# Shaping a minibinder for a charged site on an Sll1717-family ATPase

How do you grip a surface made largely of loops and long, charged side chains? Arginine and lysine invite salt bridges, but they are flexible and comfortable in water, and glutamates sit among them. That is the problem at this site on a P-loop ATPase of the Sll1717 family, from Alphaproteobacteria. All structures and binding outcomes here are computed, not measured.

Target sequence: YTTCRDATWNSATLLDLIETRIKAKLGKSASWDKIIEPELMRGSQPKWNHILSRTFLRPRDVIRFLNGALKEAKKRGVEPILLSNKDIVSSREDYSSYLKAELDDEIRPHWQQWGEALQACSAISTITFEKSDFEREYRARVSKENKINTEEALSLLYRFSVIAYPTRSGYGGSGWVFQYIDQHSGWDSGAKNFKVHLGLKEYAKLREARST

Starting binder, 94 residues: MPIRRIFRATREEFERAKKRAARVLELYDDPDGIIYALLDERGRVAALVDVYDGGPKLAELGGVSLREALEVAEREYPELMRSFIEALREYLRR

Modelled complex:
Amino acid sequence: YTTCRDATWNSATLLDLIETRIKAKLGKSASWDKIIEPELMRGSQPKWNHILSRTFLRPRDVIRFLNGALKEAKKRGVEPILLSNKDIVSSREDYSSYLKAELDDEIRPHWQQWGEALQACSAISTITFEKSDFEREYRARVSKENKINTEEALSLLYRFSVIAYPTRSGYGGSGWVFQYIDQHSGWDSGAKNFKVHLGLKEYAKLREARST
Amino acid sequence: MPIRRIFRATREEFERAKKRAARVLELYDDPDGIIYALLDERGRVAALVDVYDGGPKLAELGGVSLREALEVAEREYPELMRSFIEALREYLRR
């Protein structure tokens, strides 16, 4: 077993991989920083971080996203070809469909009706949601064939990294526990709030919740 | 100096800043997020917040008008505060 080590990839090792591919295509002096326009994305986010947050930190996800963004950049017909913020944003919809298809392949053998749970998330329409809102929308959409109850649905969505739950106070850290990032944490059956993985944002038509 | 710091906030930091505000003013929204001004009781900007893609970003100010916040951001932090600048321009145009 030497070919399935995707869990060991992080921002730095993925950047090294992408730099290697860039140099192979464009020459030894090429680099990530030289193929992007330098402007930060919204929220003062580097383009690299924007892309990674929509992946499962797997080489194939990053490459798929970048190929889509490059296709958008090439449409402008401007030389030299540099990736802009708009190229990255414009490529998100096709990328999100790709990621959903990858998740279909992973989840459907275990839960054929998982799409009904994702439809419940779409009906809530926000990237973060409360357990009670999911329960209401999921129960309204569960087909007769779907034997998975609300609690089981949330735990399966977490298991496949479709959703995250909040970190507990006192542990430190950034706020959300996704299984693909924190592989040693288990499901938290006490969680009342969840976040959908950003890679599904466009497919599921989600937006940020308003503050009240 | 009216802009004190610009940083990624925790949820707790954002909630505390929001609780201290006399008003929360929505400046701009789009599918990716919402930008707020947190106003004090005199209607002066204490903070700008961009709630975007997994966490708030705050710019703390020393109690300035919206127009002064725009002018200072444009002068001193045109790149770091680009989204705030665009939101302020759009809001003040209305």

At the start, the binder's Asp30 and Asp50 pair with target Arg42, its Glu26 and Asp29 with Arg210, its Asp32 with Arg92 and Lys201, and its Asp53 with Arg54 and Lys201. Each round mutates the best design so far and is compared with it.

## Round 1: K57E

After K57E, the binder is predicted to bind tighter. Lys57, in the binder's fifth strand, hydrogen-bonds to target Ser44. Glu57 keeps that bond and adds packing against target Gly43, while binder Ile34 and Asp53 gain contacts with target Glu208. Removing a positive charge near an arginine-bearing loop may also help. The mutation is carried forward.

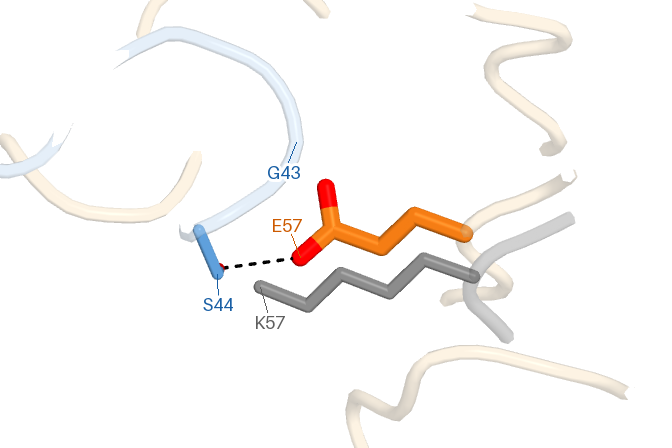
K57E beside target Gly43 and Ser44, with the old side chain in gray, the new one in orange and target residues in blue. These views use one predicted model apiece and draw its polar contacts as dashes; the description keeps to bonds found in a majority of the models.

## Round 2: D29E, P31A, D53N

Following D29E, P31A and D53N, the binder is predicted to bind much more weakly, and it has no reliable docked model. Beforehand, binder Asp29 pairs with target Arg210, and the Pro31 backbone bonds to target Lys201. Binder Asp53 reaches from a loop to target His50, Arg54, Lys195, Leu198 and Glu208. Asparagine has a similar shape but cannot form the salt bridge to Arg54. That makes D53N a suspect, though the mutations cannot be separated. None is kept.

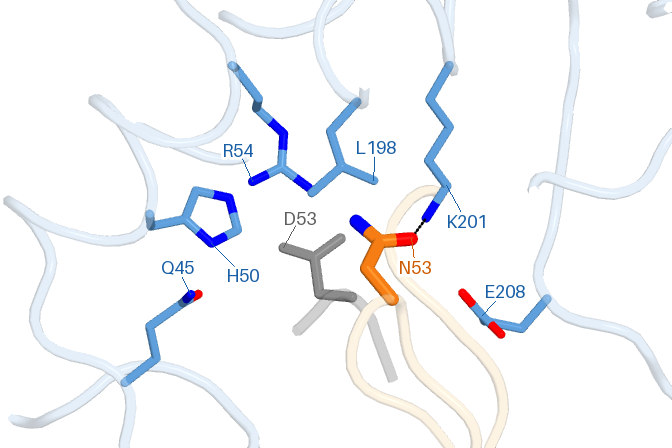
D53N with target Gln45, His50, Arg54, Leu198, Lys201 and Glu208.

## Round 3: Y52D

The predicted verdict on Y52D is sharply reduced binding. Tyr52, in the binder's fourth strand, packs against target Arg42, and with aspartate there the complex cannot be modelled with confidence. An acid near arginine sounds attractive, but a short carboxylate probably cannot replace the broad surface of an aromatic ring. Tyr52 stays.

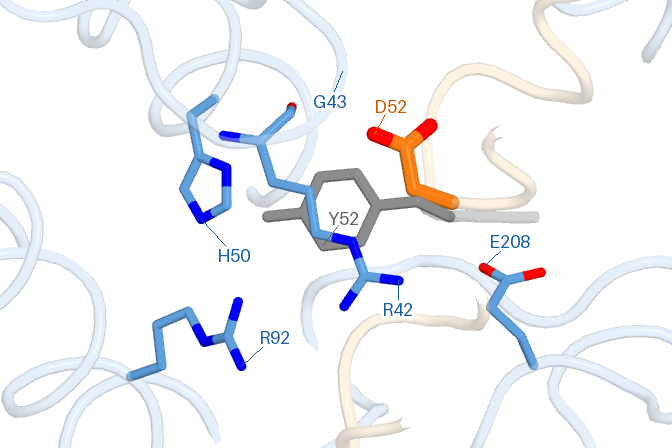
Y52D with target Arg42, Gly43, His50, Arg92 and Glu208.

## Round 4: G33E

There is reason to expect that G33E makes binding weaker. Gly33, in the binder's third strand, only grazes target Arg42 and Glu208. Glu33 packs against Arg42 and forms a salt bridge with it, but binder Asp30 loses its own bridge to that arginine. Binder Arg8 and Pro31 also lose hydrogen bonds, although new contacts appear elsewhere. The added acid seems to compete for a partner already taken, and glycine is retained.

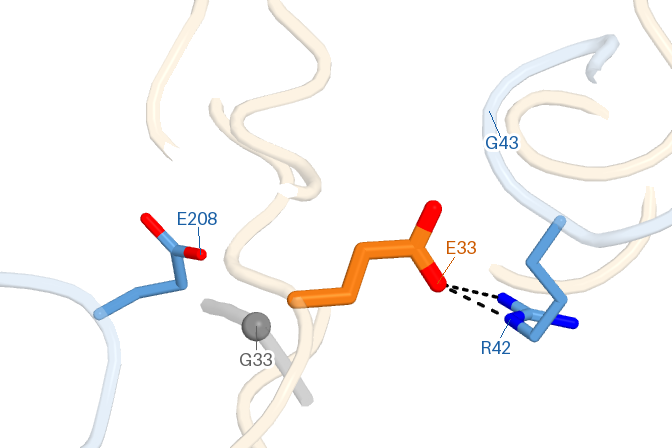
G33E with target Arg42, Gly43 and Glu208.

## Round 5: Y52E

Next to the best design so far, the Y52E variant is predicted to bind worse. Glu52 lies against target Gly43 in place of the tyrosine's packing on Arg42, and binder Asp53 loses its backbone hydrogen bond to target Glu208. The penalty is smaller than with aspartate, perhaps because the longer chain preserves some packing. Neither acid replaces the ring, so Tyr52 remains.

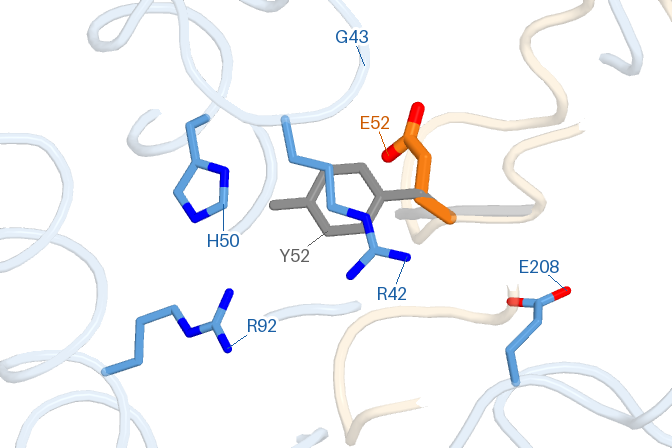
Y52E with target Arg42, Gly43, His50, Arg92 and Glu208.

## Round 6: D30E, I34H, D50Y

With D30E, I34H and D50Y, the binder is expected to hold the target far less firmly. No trustworthy pose emerges, so only the old contacts can guide us. Binder Asp30 and Asp50 both pair with target Arg42, while Ile34 packs against target Glu208 and Arg210. The set lengthens one acid, replaces the other with a bulky neutral ring and makes a hydrophobic contact polar. Any of these could do damage, and all are dropped.

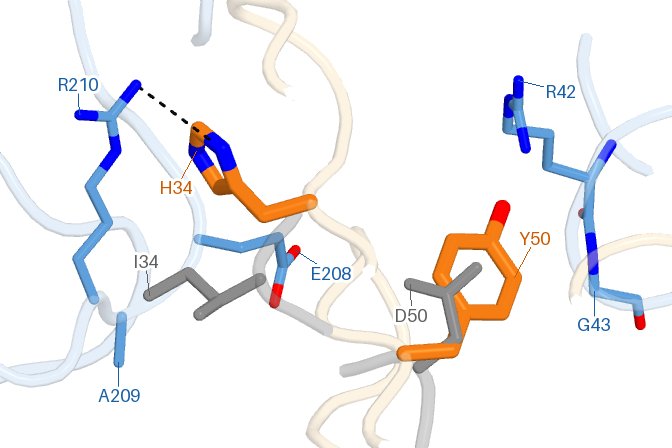
I34H and D50Y with target Arg42, Gly43, Glu208, Ala209 and Arg210.

## Round 7: R8Q, A47S, D50M, E57L

After R8Q, A47S, D50M and E57L, the binder is predicted to bind more loosely. Gln8 loses the arginine's hydrogen bond to the backbone of target Gly43, and binder position 47 has no lasting target contact either way. Met50 packs on Gly43 but gives up the salt bridge to target Arg42. Leu57 merely brushes target Ser44, where glutamate makes a hydrogen bond. With several polar contacts gone at once, no single mutation can be blamed. The set is discarded.

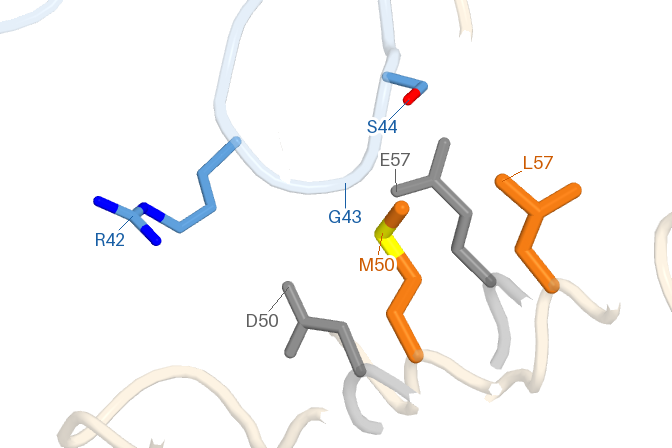
D50M and E57L with target Arg42, Gly43 and Ser44.

## Round 8: P31H

Following P31H, the binder is predicted to bind more strongly. In this binder loop, proline offers a backbone hydrogen bond to target Lys201. Histidine instead packs against target Arg207 and hydrogen-bonds to it, and binder Tyr52 gains a hydrogen bond to target Arg92. A flat, polar ring can provide surface and hydrogen bonding together, which plausibly suits this exposed target loop. His31 is carried forward.

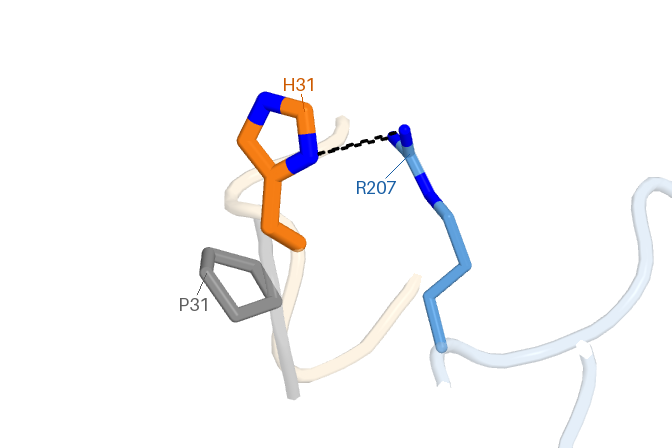
P31H beside target Arg207.

## Round 9: A9D, F14T, I35F, L80A

The computed verdict on A9D, F14T, I35F and L80A is greatly reduced binding. Asp9 gains a faint touch on target Ser174. Binder positions 14 and 35 lose light contacts with target Ser211 and Arg42, respectively, while Ala80 gains a backbone hydrogen bond to target Ser44. Binder Asp53 loses its bond to target His50 and sits close to the like-charged Glu208, though it gains a bridge to Lys201.

These shifts hardly explain so large a drop. Changing three hydrophobic residues may disturb the binder's own packing. None of the mutations is kept.

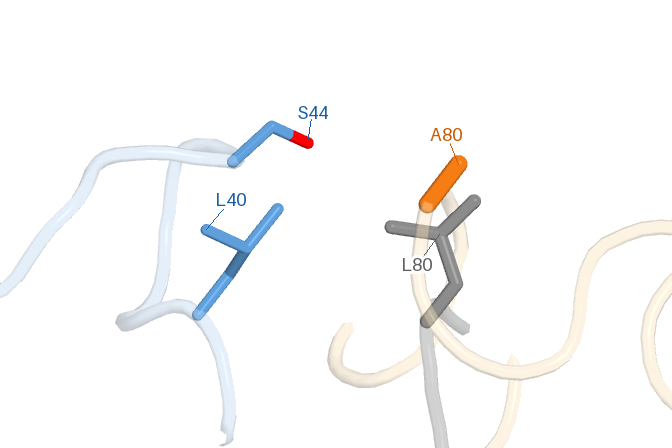
L80A with target Leu40 and Ser44.

## Round 10: E26T, D32A, Y36V

There is reason to expect that E26T, D32A and Y36V together make binding much weaker. The variant has no convincing docked arrangement. Threonine cannot reproduce the salt bridge from binder Glu26 to target Arg210, nor alanine those from Asp32 to target Arg92 and Lys201. Valine lacks the reach and hydroxyl of Tyr36, which packs on target Ser211 and bonds to its backbone. Their individual costs are unknown, and the original residues stay.

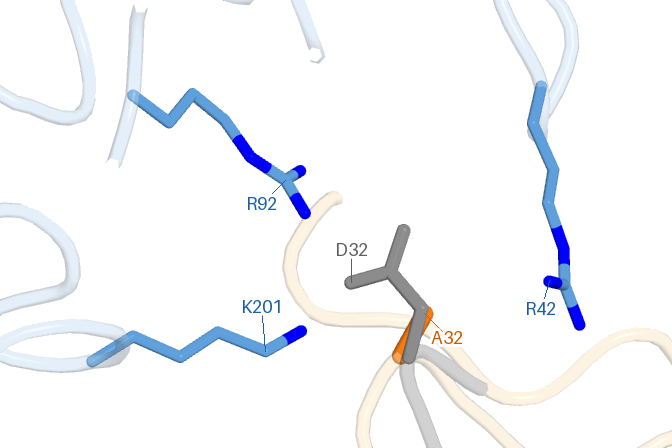
D32A with target Arg42, Arg92 and Lys201, the variant laid onto the earlier design's pose.

## Round 11: G55D, E57L, R67E, E79R

Next to the best design so far, the variant with G55D, E57L, R67E and E79R is predicted to bind better. Binder Gly55 has no steady contact, whereas Asp55 hydrogen-bonds to target Trp176 and pairs with Lys195. Arg79 replaces an acid lying near target Glu39, bonds to the backbone of target Pro38 and packs on Leu40. Binder position 67 stays clear of the target.

Leu57 again gives up the hydrogen bond to target Ser44, so that bond looks dispensable in this setting. The new contacts at 55 and 79 may account for the gain, but neither is tested alone. All four mutations are carried forward.

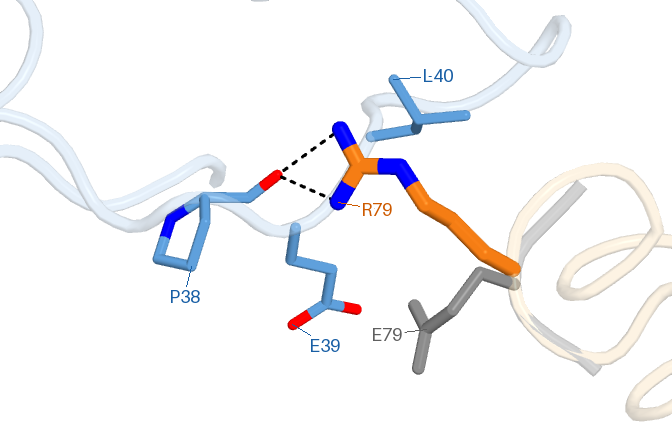
E79R with target Pro38, Glu39 and Leu40, the old binder laid onto the new pose.

## Round 12: R8W, F14N, Y36I, G54V

With R8W, F14N, Y36I and G54V, the binder is expected to hold the target much less firmly, and its placement becomes uncertain. Before the change, binder Arg8 bonds to the backbone of target Gly43 and Ser44, Phe14 grazes target Ser211, and Tyr36 bonds to that serine. Binder Gly54 makes a backbone hydrogen bond to target Glu208 from a loop where a branched valine may not fit. Crowding there or losing the tyrosine could each contribute. The set is dropped.

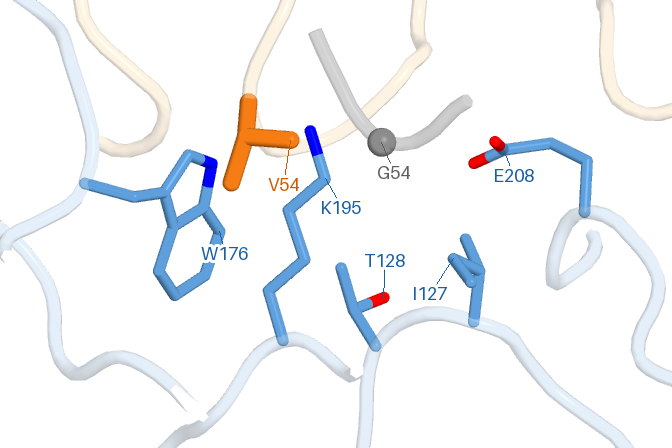
G54V with target Ile127, Thr128, Trp176, Lys195 and Glu208, the variant laid onto the earlier design's pose.

## Round 13: H31A

After H31A, the binder is expected to bind more loosely. By now, binder His31 bonds to the backbone of target Leu206, packs on Arg207 and shares a backbone-to-backbone hydrogen bond with Glu208. Alanine only skims these residues. This suggests that the gain in round 8 comes from the histidine itself, beyond simply removing proline. His31 stays.

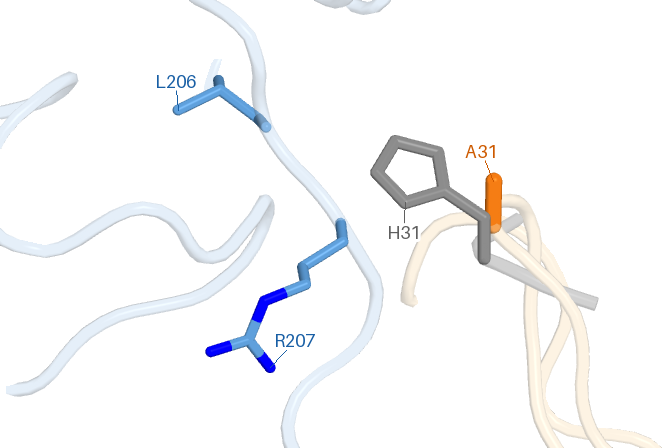
H31A with target Leu206 and Arg207.

## Round 14: I34M

Following I34M, the binder is predicted to bind more weakly. Ile34, in the binder's third strand, packs against target Glu208 and Arg210. Methionine makes only glancing contact with target Arg42, Ala209 and Arg210, and binder Lys18 loses its packing on target Ser211. Both side chains are hydrophobic, so shape probably matters: branched isoleucine suits a strand and presents a firmer surface. Ile34 is retained.

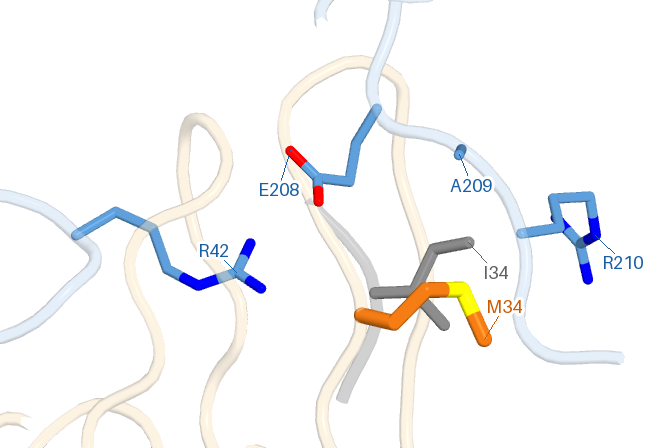
I34M with target Arg42, Glu208, Ala209 and Arg210.

## Round 15: R8I

The predicted verdict on R8I is essentially unchanged binding. Isoleucine, in the binder's first strand, loses the arginine's hydrogen bonds to the backbone of target Gly43 and Ser44. Meanwhile binder Asp50 and Leu57 gain packing on target Arg42 and Gly43, and His31 loses its packing on target Arg207. The arginine's bonds appear replaceable, so their loss alone is a poor explanation for rounds 7 and 12. With no clear gain, Arg8 stays.

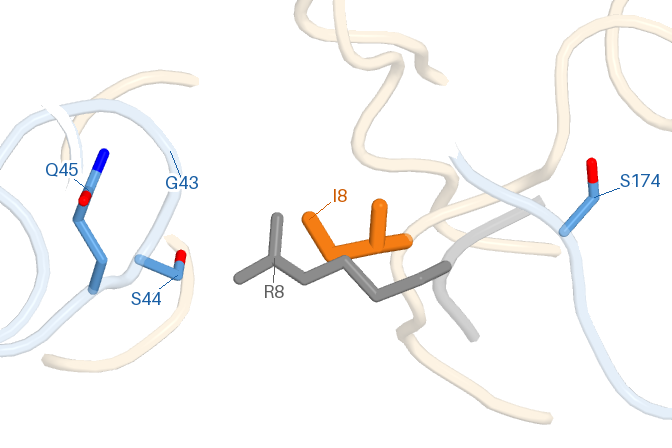
R8I with target Gly43, Ser44, Gln45 and Ser174.

## Round 16: I6L, R11E, R79E

There is reason to expect that I6L, R11E and R79E together make binding stronger. Binder position 6 has no steady target contact before or after. Position 11, in the first helix, trades a slight touch on target Asn193 for one on Trp176. Returning to Glu79 gives up the bond to target Pro38 and most contact with Leu40. Elsewhere, binder Asp29 gains a salt bridge to target Arg207.

The mutated residues' own contacts do not explain the gain. A more negative binder may simply suit this basic site, and Arg79 appears unnecessary. All three mutations are carried forward.

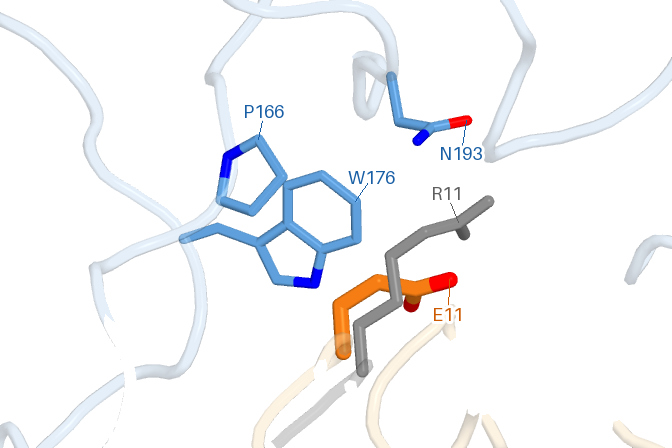
R11E with target Pro166, Trp176 and Asn193.

## Round 17: E11A, E26D, D30M, Y52H

Next to the best design so far, the variant with E11A, E26D, D30M and Y52H is predicted to bind far worse. Ala11 loses a marginal contact with target Trp176, while Asp26 preserves the salt bridge to target Arg210. Met30 abandons the bridge to target Arg42. His52 still packs on Arg42 but lacks the tyrosine's contacts with target Gly43, His50 and Arg92, and binder Lys18 lets go of target Ser211. Positions 30 and 52 are the likeliest culprits, though neither is isolated here. The set is not kept.

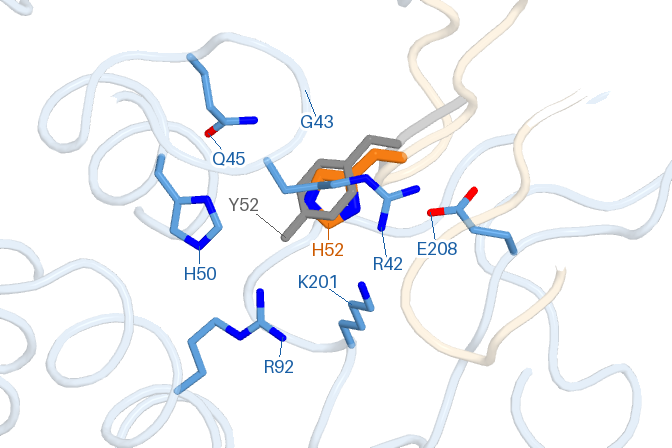
Y52H with target Arg42, Gly43, Gln45, His50, Arg92, Lys201 and Glu208.

## What this target wants

The best design overall comes from round 16. It carries I6L, R11E, P31H, G55D, K57L and R67E, has a confidently modelled interface, and is predicted to bind far better than the start.

Final binder: MPIRRLFRATEEEFERAKKRAARVLELYDDHDGIIYALLDERGRVAALVDVYDGDPLLAELGGVSLEEALEVAEREYPELMRSFIEALREYLRR

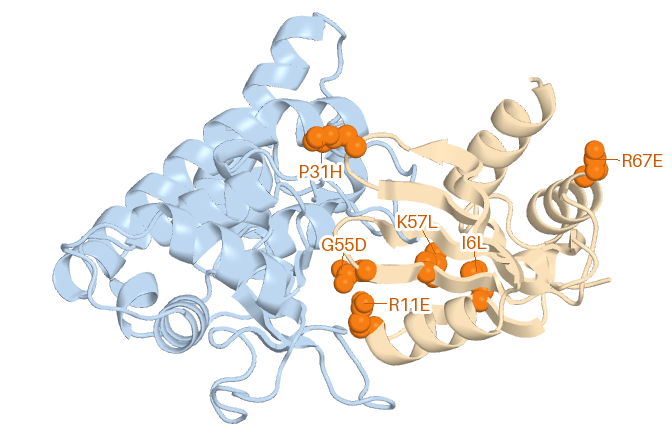
The final complex, with the target in pale blue, the binder in pale orange and side chains that differ from the start as orange spheres.

The predictions favor acids placed against the target's basic residues. Binder Asp30 and Asp50 meet target Arg42, Glu26 and Asp29 meet Arg210, and Asp29 also reaches Arg207. Binder Asp32 pairs with Arg92 and Lys201, Asp53 with Arg54 and Lys201, and Asp55 with Lys195. Support for these comes from modelled contacts and grouped mutations, so their individual worth is uncertain.

Single mutations give clearer evidence on shape. The predictions favor the tyrosine ring at binder position 52 against target Arg42, histidine at 31 against target residues 206 to 208, and branched isoleucine at 34 against Glu208 and Arg210. Tyr36, which holds target Ser211, and Gly54 also look worth keeping, on weaker evidence. Binder positions 8, 57 and 79 appear more tolerant.

The predictions argue against stripping out established salt bridges, swapping Tyr52 for an acid, or adding glutamate at binder position 33, where target Arg42 already has partners. Negative charge seems to help here as long as it does not displace existing packing or pairing.